# Fitting a minibinder to a nucleoside diphosphate kinase-like domain

The site on this nucleoside diphosphate kinase-like domain-containing protein from Spirurina mixes oily side chains with positively charged ones, spread over helices and loops. A binder has to cover the nonpolar surface without stranding a charge or a backbone polar group away from water. All structures and effects on binding here are a prediction model's estimates, and none was measured.

Target sequence: MLSLTFAMIKPEAVAVPYITKVIWDEILANNLEIVGAKRICMNREVAEKLYSVHERKFFYDRLIQHIISGPVIVMKLGCITGNAIERWRALMGPSKMLRTLQLQNSSSLRARFALSDTRNLVHGADSQQTANYELSLFAPYPKIHLQNMLPKMNRCVALSGQKRT

Starting binder, 78 residues: NEELIFNAVAFVKWLFDYAQEHKDDPERDDEEFAKQIRQAVNRFIKYLKKNFPDDKDLLSKIIKFIRRVLEILIALFI

Here is the predicted structure of the unmutated complex.
């Protein structure tokens, strides 16, 4: 049976085709299957559902503003042997930059490319219950090749500027 | 080719953001940081050559530009 999890590439990574490709290739190189994916511009309502567990945290508004600031790639990841959630979380690395940096020479995505605690490239579910919920928020997940995910021009970045009404 | 230029501009912007966000990292080793930046640039140049083989003249100019950016970034942050 295929182990499944929710994964997302955040706006700052989607804005850079090279970084998106590296993330995509690293997923496939680490015994994870991309069952389906799509590139979307998330509205505030869906972002609030995604991060609802953080609703009362001091950083909540910053998280929401970041995730709606540009296009994201949402993915259903599969793992035939092992746990998709654990494998994806290990590939991502720790969410806190201090802990990520303490893992000197780490091969994790965040060790290589993360900018800050908020702009940390990727998101993954922390449990199967959370994975099932997050997967349900963005269904369906079409089978699409990476070339269709890479922006030729980042139109959503232009639309998601601070001056949007 | 608009796609080649977009790729290069996006990477250069990210590279400066990365260097800026990590400039005051208390655990940063300057030699290792410079090595990682050089490696990232070299890997990106390989990516450009692989994905835009038909744009030889423009690609050559962009690679030159990216290498100049690398030297400036090293001088500013290291």
């Amino acid at each position: 049976m295929l182990s499944l999890t929710f994964a997302m590439i955040k706006p700052e990574a989607v804005a850079v085709p090279y970084i998106t490709k590296v993330i995509w290739d690293e997923i496939l190189a680490n015994n994870l299957e991309i069952v389906g994916a799509k590139r979307i511009c998330m509205n505030r309502e869906v972002a609030e559902k995604l991060y609802s567990v953080h609703e009362r945290k001091f950083f909540y508004d910053r998280l929401i503003q970041h995730i709606i600031s540009g296009p994201v790639i949402v993915m259903k990841l599969g793992c035939i042997t092992g746990n998709a959630i654990e494998r994806w979380r290990a590939l991502m690395g720790p969410s806190k930059m201090l802990r990520t940096l303490q893992l000197q020479n780490s091969s994790s995505l965040r060790a290589r490319f993360a900018l800050s605690d908020t702009r940390n490239l990727v998101h993954g579910a922390d449990s199967q219950q959370t994975a099932n919920y997050e997967l349900s928020l963005f269904a369906p997940y079409p089978k699409i090749h990476l070339q269709n995910m890479l922006p030729k021009m980042n139109r959503c970045v232009a639309l998601s500027g601070q001056k949007r009404t | 080719n608009e796609e080649l230029i977009f790729n290069a501009v996006a990477f250069v912007k990210w590279l400066f953001d990365y260097a800026q966000e990590h400039k005051d990292d208390p655990e940063r080793d300057d030699e290792e940081f410079a090595k990682q930046i050089r490696q990232a640039v070299n890997r990106f140049i390989k990516y450009l050559k692989k994905n835009f083989p038909d744009d030889k003249d423009l690609l050559s100019k962009i690679i030159k530009f990216i290498r100049r950016v690398l030297e400036i970034l090293i001088a500013l942050f290291i």

In the starting model, the binder's first helix ran from the target's Pro17 and Pro151 across to its Phe113, Leu115 and Arg119, while the second helix lay against the target's Tyr18 and Lys21. Each variant was built on the parent, meaning the best design up to that point. Both chains have a Tyr18, and substitutions always refer to the binder.

## The start of helix 1 and its partners on helix 2

The first variant, with proline in place of Asn7 and lysine in place of Arg43, was a far poorer predicted binder than the parent. Asn7 had rested on the target's Pro17, and Arg43 had sat near the like charge of the target's Arg112. The variant could not be placed with confidence. Proline may have disturbed helix 1, and lysine kept the positive charge, but their effects could not be separated.

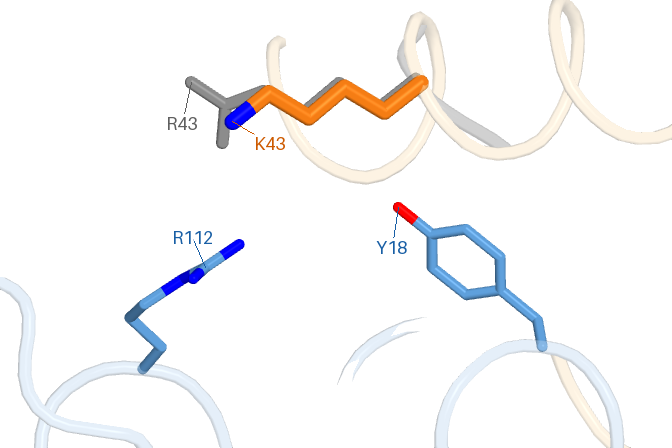
Lysine in place of Arg43 near target Tyr18 and Arg112, overlaid on the parent's pose, with the old side chain gray, the new one orange and target residues blue. Only one of the repeated predictions is pictured each time, with dashes for its possible hydrogen bonds; a bond that most other predictions lack is treated as absent in the text.

Tryptophan in place of Phe6 gave a poorer predicted binder. The larger ring still lay against the target's Pro17 and Pro151 but no longer reached Asn154, and the binder's Tyr18 lost touch with target Phe113. The extra bulk may have fitted awkwardly beside the prolines.

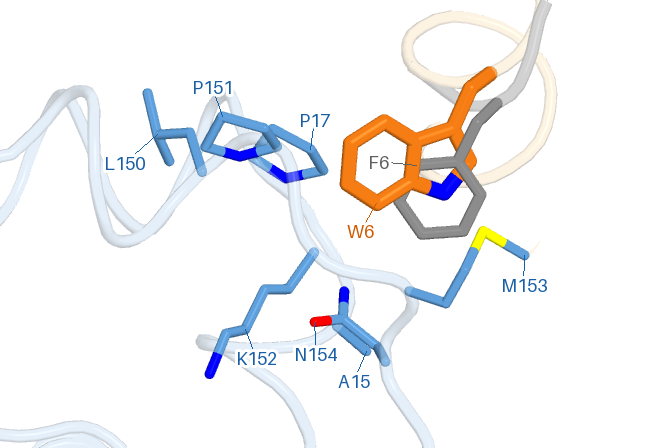
Tryptophan in place of Phe6, with target Pro17, Pro151 and Asn154.

With methionine in place of Phe6 and aspartate in place of Glu32, the variant was a much poorer predicted binder, and its position on the target was uncertain. Glu32, on helix 2, had made no lasting target contact. Suspicion therefore fell on methionine, whose flexible chain lacks a flat face to lay against proline, though it was not tested alone.

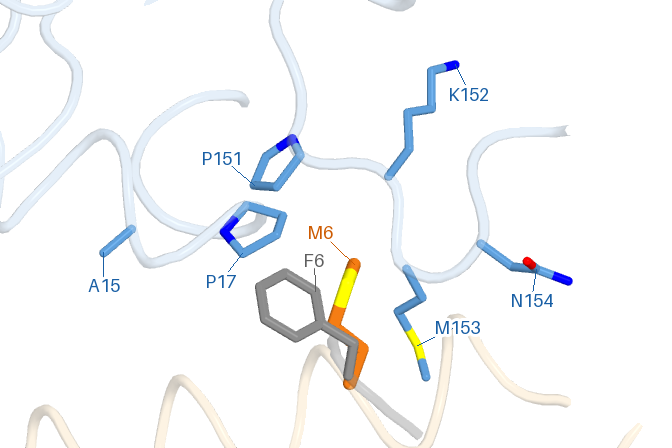
Methionine in place of Phe6, with target Pro17, Pro151 and Asn154.

## The middle of the interface and its surroundings

Isoleucine in place of Trp14, together with arginine in place of Gln36, produced a far poorer predicted binder. Trp14 had spanned the target's Ile19, Phe113 and Leu115, whereas Gln36 on helix 2 had no regular partner there. No reliable arrangement emerged. Isoleucine was probably too short to cover the same patch.

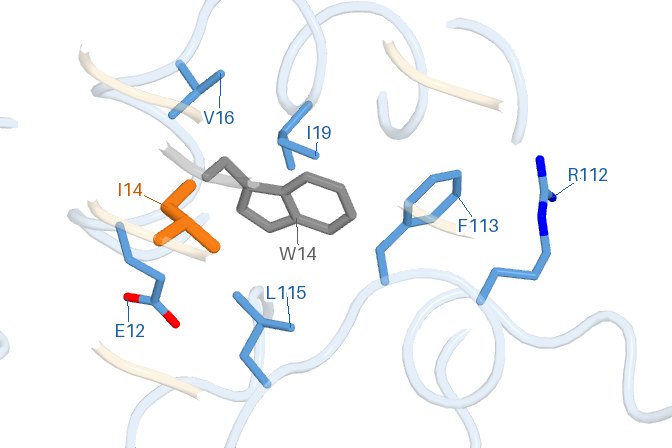
Isoleucine in place of Trp14, with target Ile19, Phe113 and Leu115.

A variant carrying leucine in place of both Tyr18 and Tyr47 was also a much poorer predicted binder, with no dependable pose. The binder's Tyr18 had covered target Phe113 and Leu115, and its Tyr47 had leaned on target Tyr18 and Lys21. Leucine preserved nonpolar character, so the reach or flatness of at least one ring seemed to matter.

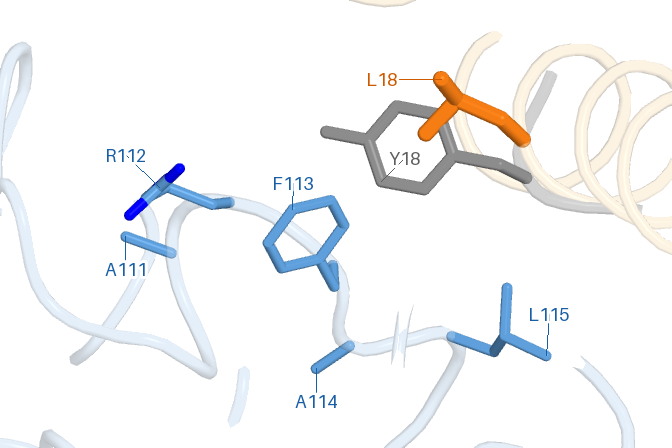
Leucine in place of binder Tyr18, overlaid on the parent's pose, with target Phe113 and Leu115.

Isoleucine in place of Trp14, now paired with aspartate in place of Arg43, made a far poorer predicted binder. The model could not settle on a complex. Aspartate removed the like charge near target Arg112, but any benefit was apparently too small to offset losing the tryptophan's cover of the nonpolar patch.

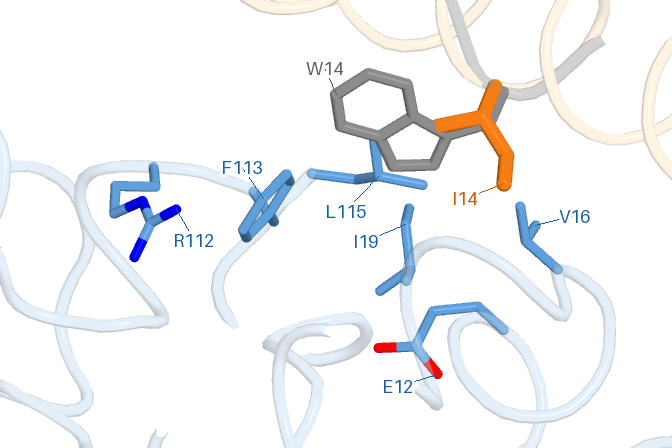
Isoleucine in place of Trp14, overlaid on the parent's pose, with target Ile19, Phe113 and Leu115.

Lysine in place of Glu27 left an essentially equivalent predicted binder, and the parent was kept. Neither side chain at this binder loop position held a consistent contact with the target, which probably explains why reversing the charge mattered so little.

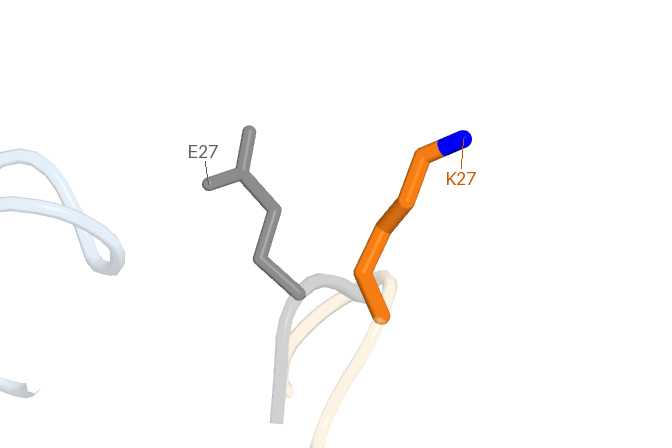
Lysine in place of Glu27, with the old binder overlaid on the new pose and no target residue near enough to draw.

Valine in place of Phe44 yielded a far poorer predicted binder, for which no trustworthy pose was found. Phe44 had reached from helix 2 to the target's Tyr18. Valine is much shorter and less suited to a helix, so it may have weakened both that ring contact and the binder's own structure.

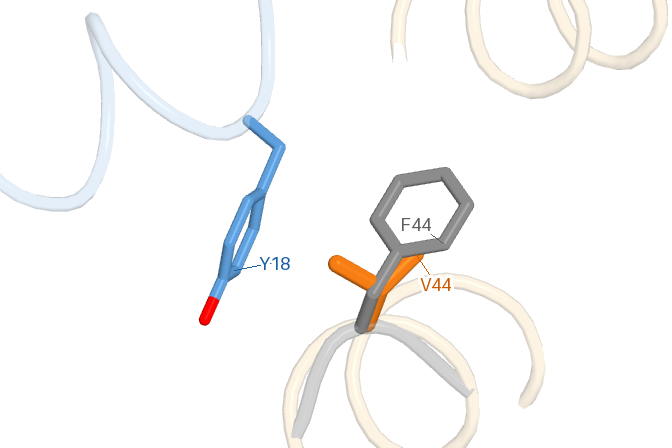
Valine in place of Phe44, overlaid on the parent's pose, with target Tyr18.

The variant with phenylalanine in place of Asp17 and arginine in place of Tyr47 was a much poorer predicted binder. Asp17 had touched target Leu115, and Tyr47 had lain against target Tyr18 and Lys21. The new complex was too uncertain to read. Crowding near Leu115 or repulsion between the arginine and Lys21 could have been responsible.

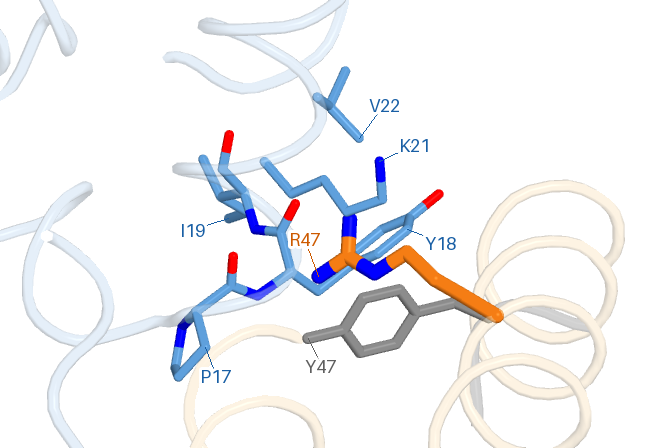
Arginine in place of Tyr47, overlaid on the parent's pose, with target Tyr18 and Lys21.

## Helix 2 and the connecting loop

Arginine in place of Ala34 gave a better predicted binder, which became the parent. Neither residue at this helix 2 position engaged the target consistently, and the binder's Tyr18 even lost its contact with target Phe113. The contacts did not explain the gain.

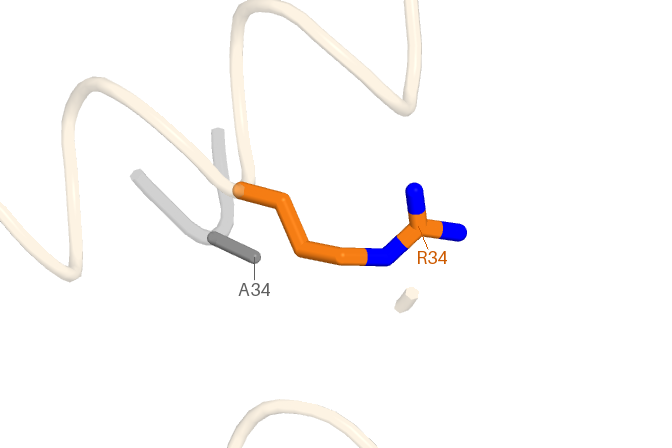
Arginine in place of Ala34, with no target residue near enough to draw.

With leucine in place of Glu27 and aspartate in place of Arg43, the variant was a better predicted binder, and both substitutions were carried forward. Glu27 had grazed target Leu98, while leucine brushed Leu101 and Gln102. Asp43 only skimmed target Tyr18, but the like-charge pairing with Arg112 was gone. The binder's Tyr18 regained target Phe113, and its His22 formed a hydrogen bond to the backbone of target Ala114. Relief of repulsion was a plausible cause, though neither substitution was isolated.

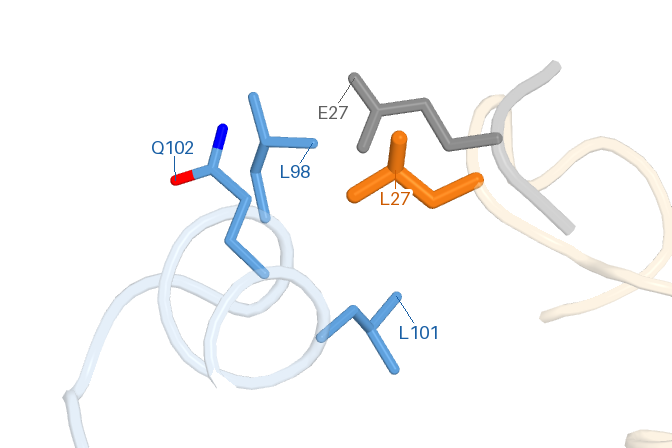
Leucine in place of Glu27, with target Leu98, Leu101 and Gln102.

## Helix 1 along the target's Phe113 and Leu115

Glutamine in place of the binder's Tyr18 resulted in a far poorer predicted binder. It kept the tyrosine's contact with target Leu115 but not with Phe113. The binder's Trp14 also slipped off Leu115, and its His22 lost the hydrogen bond to Ala114. The ring had probably helped seat this whole stretch of helix, which a slimmer, polar side chain could not do.

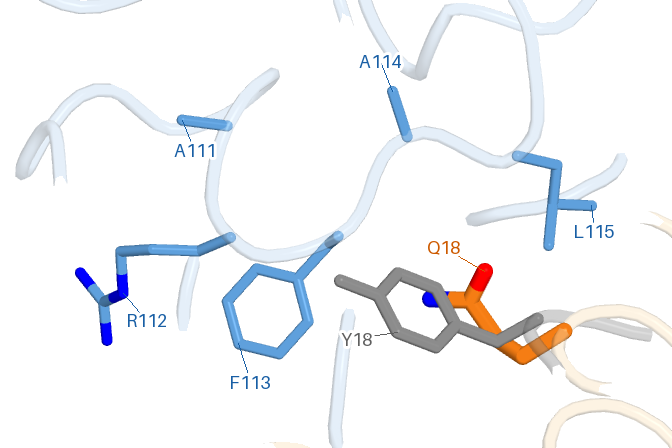
Glutamine in place of binder Tyr18, with target Phe113, Ala114 and Leu115.

Leucine in place of Trp14 was enough by itself to make a much poorer predicted binder, with no credible pose. In this parent, Trp14 covered target Ile19, Phe113 and Leu115 and also hydrogen-bonded to the Phe113 backbone. Leucine has neither the broad ring nor its NH donor, a shortcoming shared by the isoleucine tried earlier.

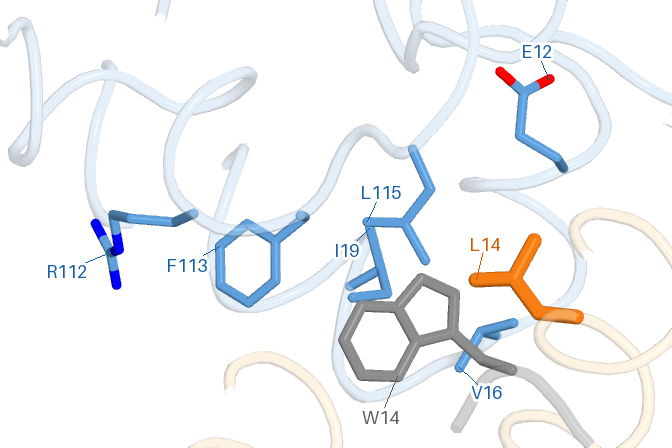
Leucine in place of Trp14, with target Ile19, Phe113 and Leu115.

Combining glutamine in place of Tyr18 with aspartate in place of Glu21 gave a far poorer predicted binder, and the pose shifted. Gln18 again touched target Leu115 without Phe113. Asp21 kept the glutamate's salt bridge to target Arg119, but left Leu115 and hydrogen-bonded to Ser116. The binder's Phe33 and Gln36 moved onto Leu115 as Trp14 and Asp17 came off it, and His22 lost its hydrogen bond. The new contacts evidently did not make up for the old.

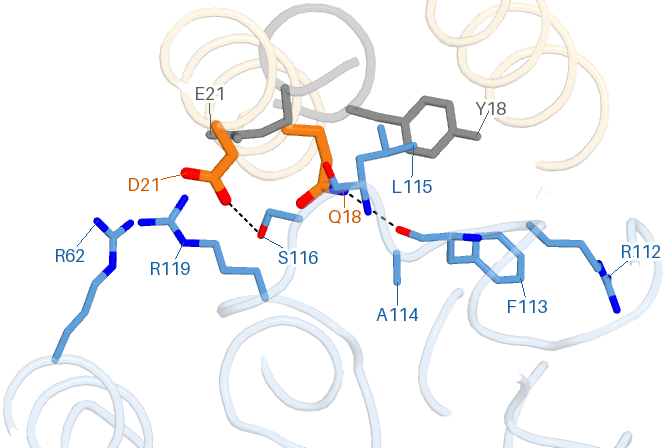
Glutamine in place of binder Tyr18 and aspartate in place of Glu21, with target Phe113, Leu115, Ser116 and Arg119.

Tyrosine in place of Phe11, with aspartate in place of Glu21, was likewise a much poorer predicted binder. Tyr11 kept the contact with target Tyr18 and added Val16, while Asp21 retained both Leu115 and the Arg119 salt bridge. The contacts offered no explanation, although a buried hydroxyl or a shorter acid might have carried a cost.

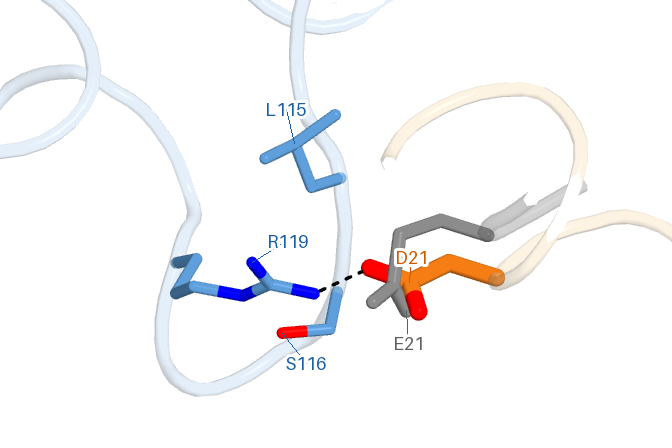
Aspartate in place of Glu21, with target Leu115, Ser116 and Arg119.

## The patch around the target's Pro17

Tyrosine in place of Phe6 and methionine in place of Ala40 together made a better predicted binder, and this variant became the parent. Phe6 had been touching target Pro17 and Asn154. Tyr6 lay against Pro17, Pro151 and Lys152 and hydrogen-bonded to the backbone of Ala15. On helix 2, Met40 just reached target Arg112 and Phe113, where alanine had made no regular contact. A ring with a polar anchor was the likelier source of the gain, but methionine may have contributed.

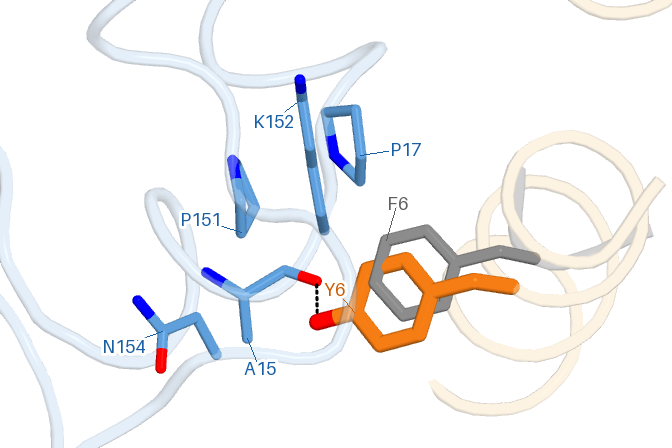
Tyrosine in place of Phe6, with target Ala15, Pro17, Pro151 and Lys152.

With arginine in place of Tyr6 and glycine in place of Ala10, the variant was a far poorer predicted binder. Arg6 gave up the proline contacts and the Ala15 hydrogen bond, only glancing against target Lys152 and Asn154. Gly10 hardly met target Val16, on which alanine had rested. Both substitutions reduced packing, and glycine may also have loosened the helix.

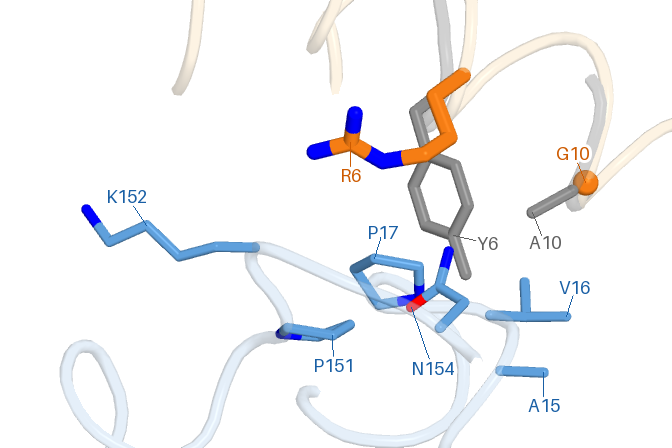
Arginine in place of Tyr6 and glycine in place of Ala10, with target Val16, Pro17, Lys152 and Asn154.

## The assembled interface

The best design overall carried Tyr6, Leu27, Arg34, Met40 and Asp43. It was a far better predicted binder than the starting design, and its interface was modelled with confidence.

Final sequence: NEELIYNAVAFVKWLFDYAQEHKDDPLRDDEEFRKQIRQMVNDFIKYLKKNFPDDKDLLSKIIKFIRRVLEILIALFI

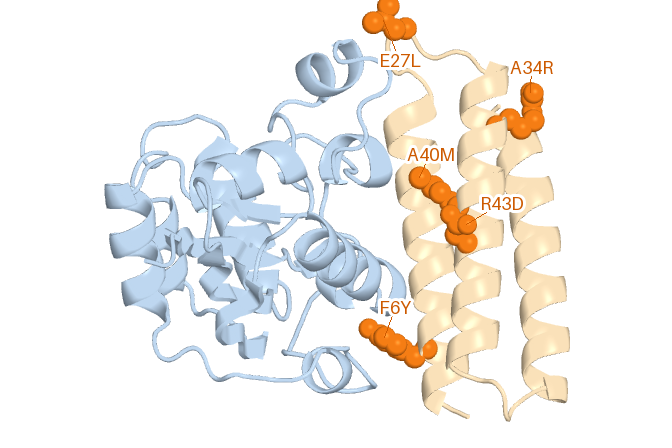
The whole final complex, with the target pale blue, the binder pale orange and the side chains that differ from the start as orange spheres.

The predictions favor a binder with large rings along helix 1. Tryptophan at position 14 covers the target's Val16, Ile19, Phe113 and Leu115, and tyrosine at 18 adds to the cover on Phe113 and Leu115. On helix 2, phenylalanine at 44 meets the target's Tyr18. Single substitutions support all three positions. With less direct evidence, the predictions also favor tyrosine at 6 for the prolines and the Ala15 backbone, alanine at 10 against Val16, and phenylalanine at 11 and tyrosine at 47 around the target's Tyr18.

At the rim, the favored design pairs its Asp17 and Glu21 with target Arg119, hydrogen-bonds His22 to the Ala114 backbone, and puts no positive charge at position 43 beside target Arg112. The predictions argue against trading the central rings for smaller aliphatic or polar side chains, and against enlarging position 6 to tryptophan. More tentatively, they disfavor shortening Glu21 or putting proline or glycine into helix 1.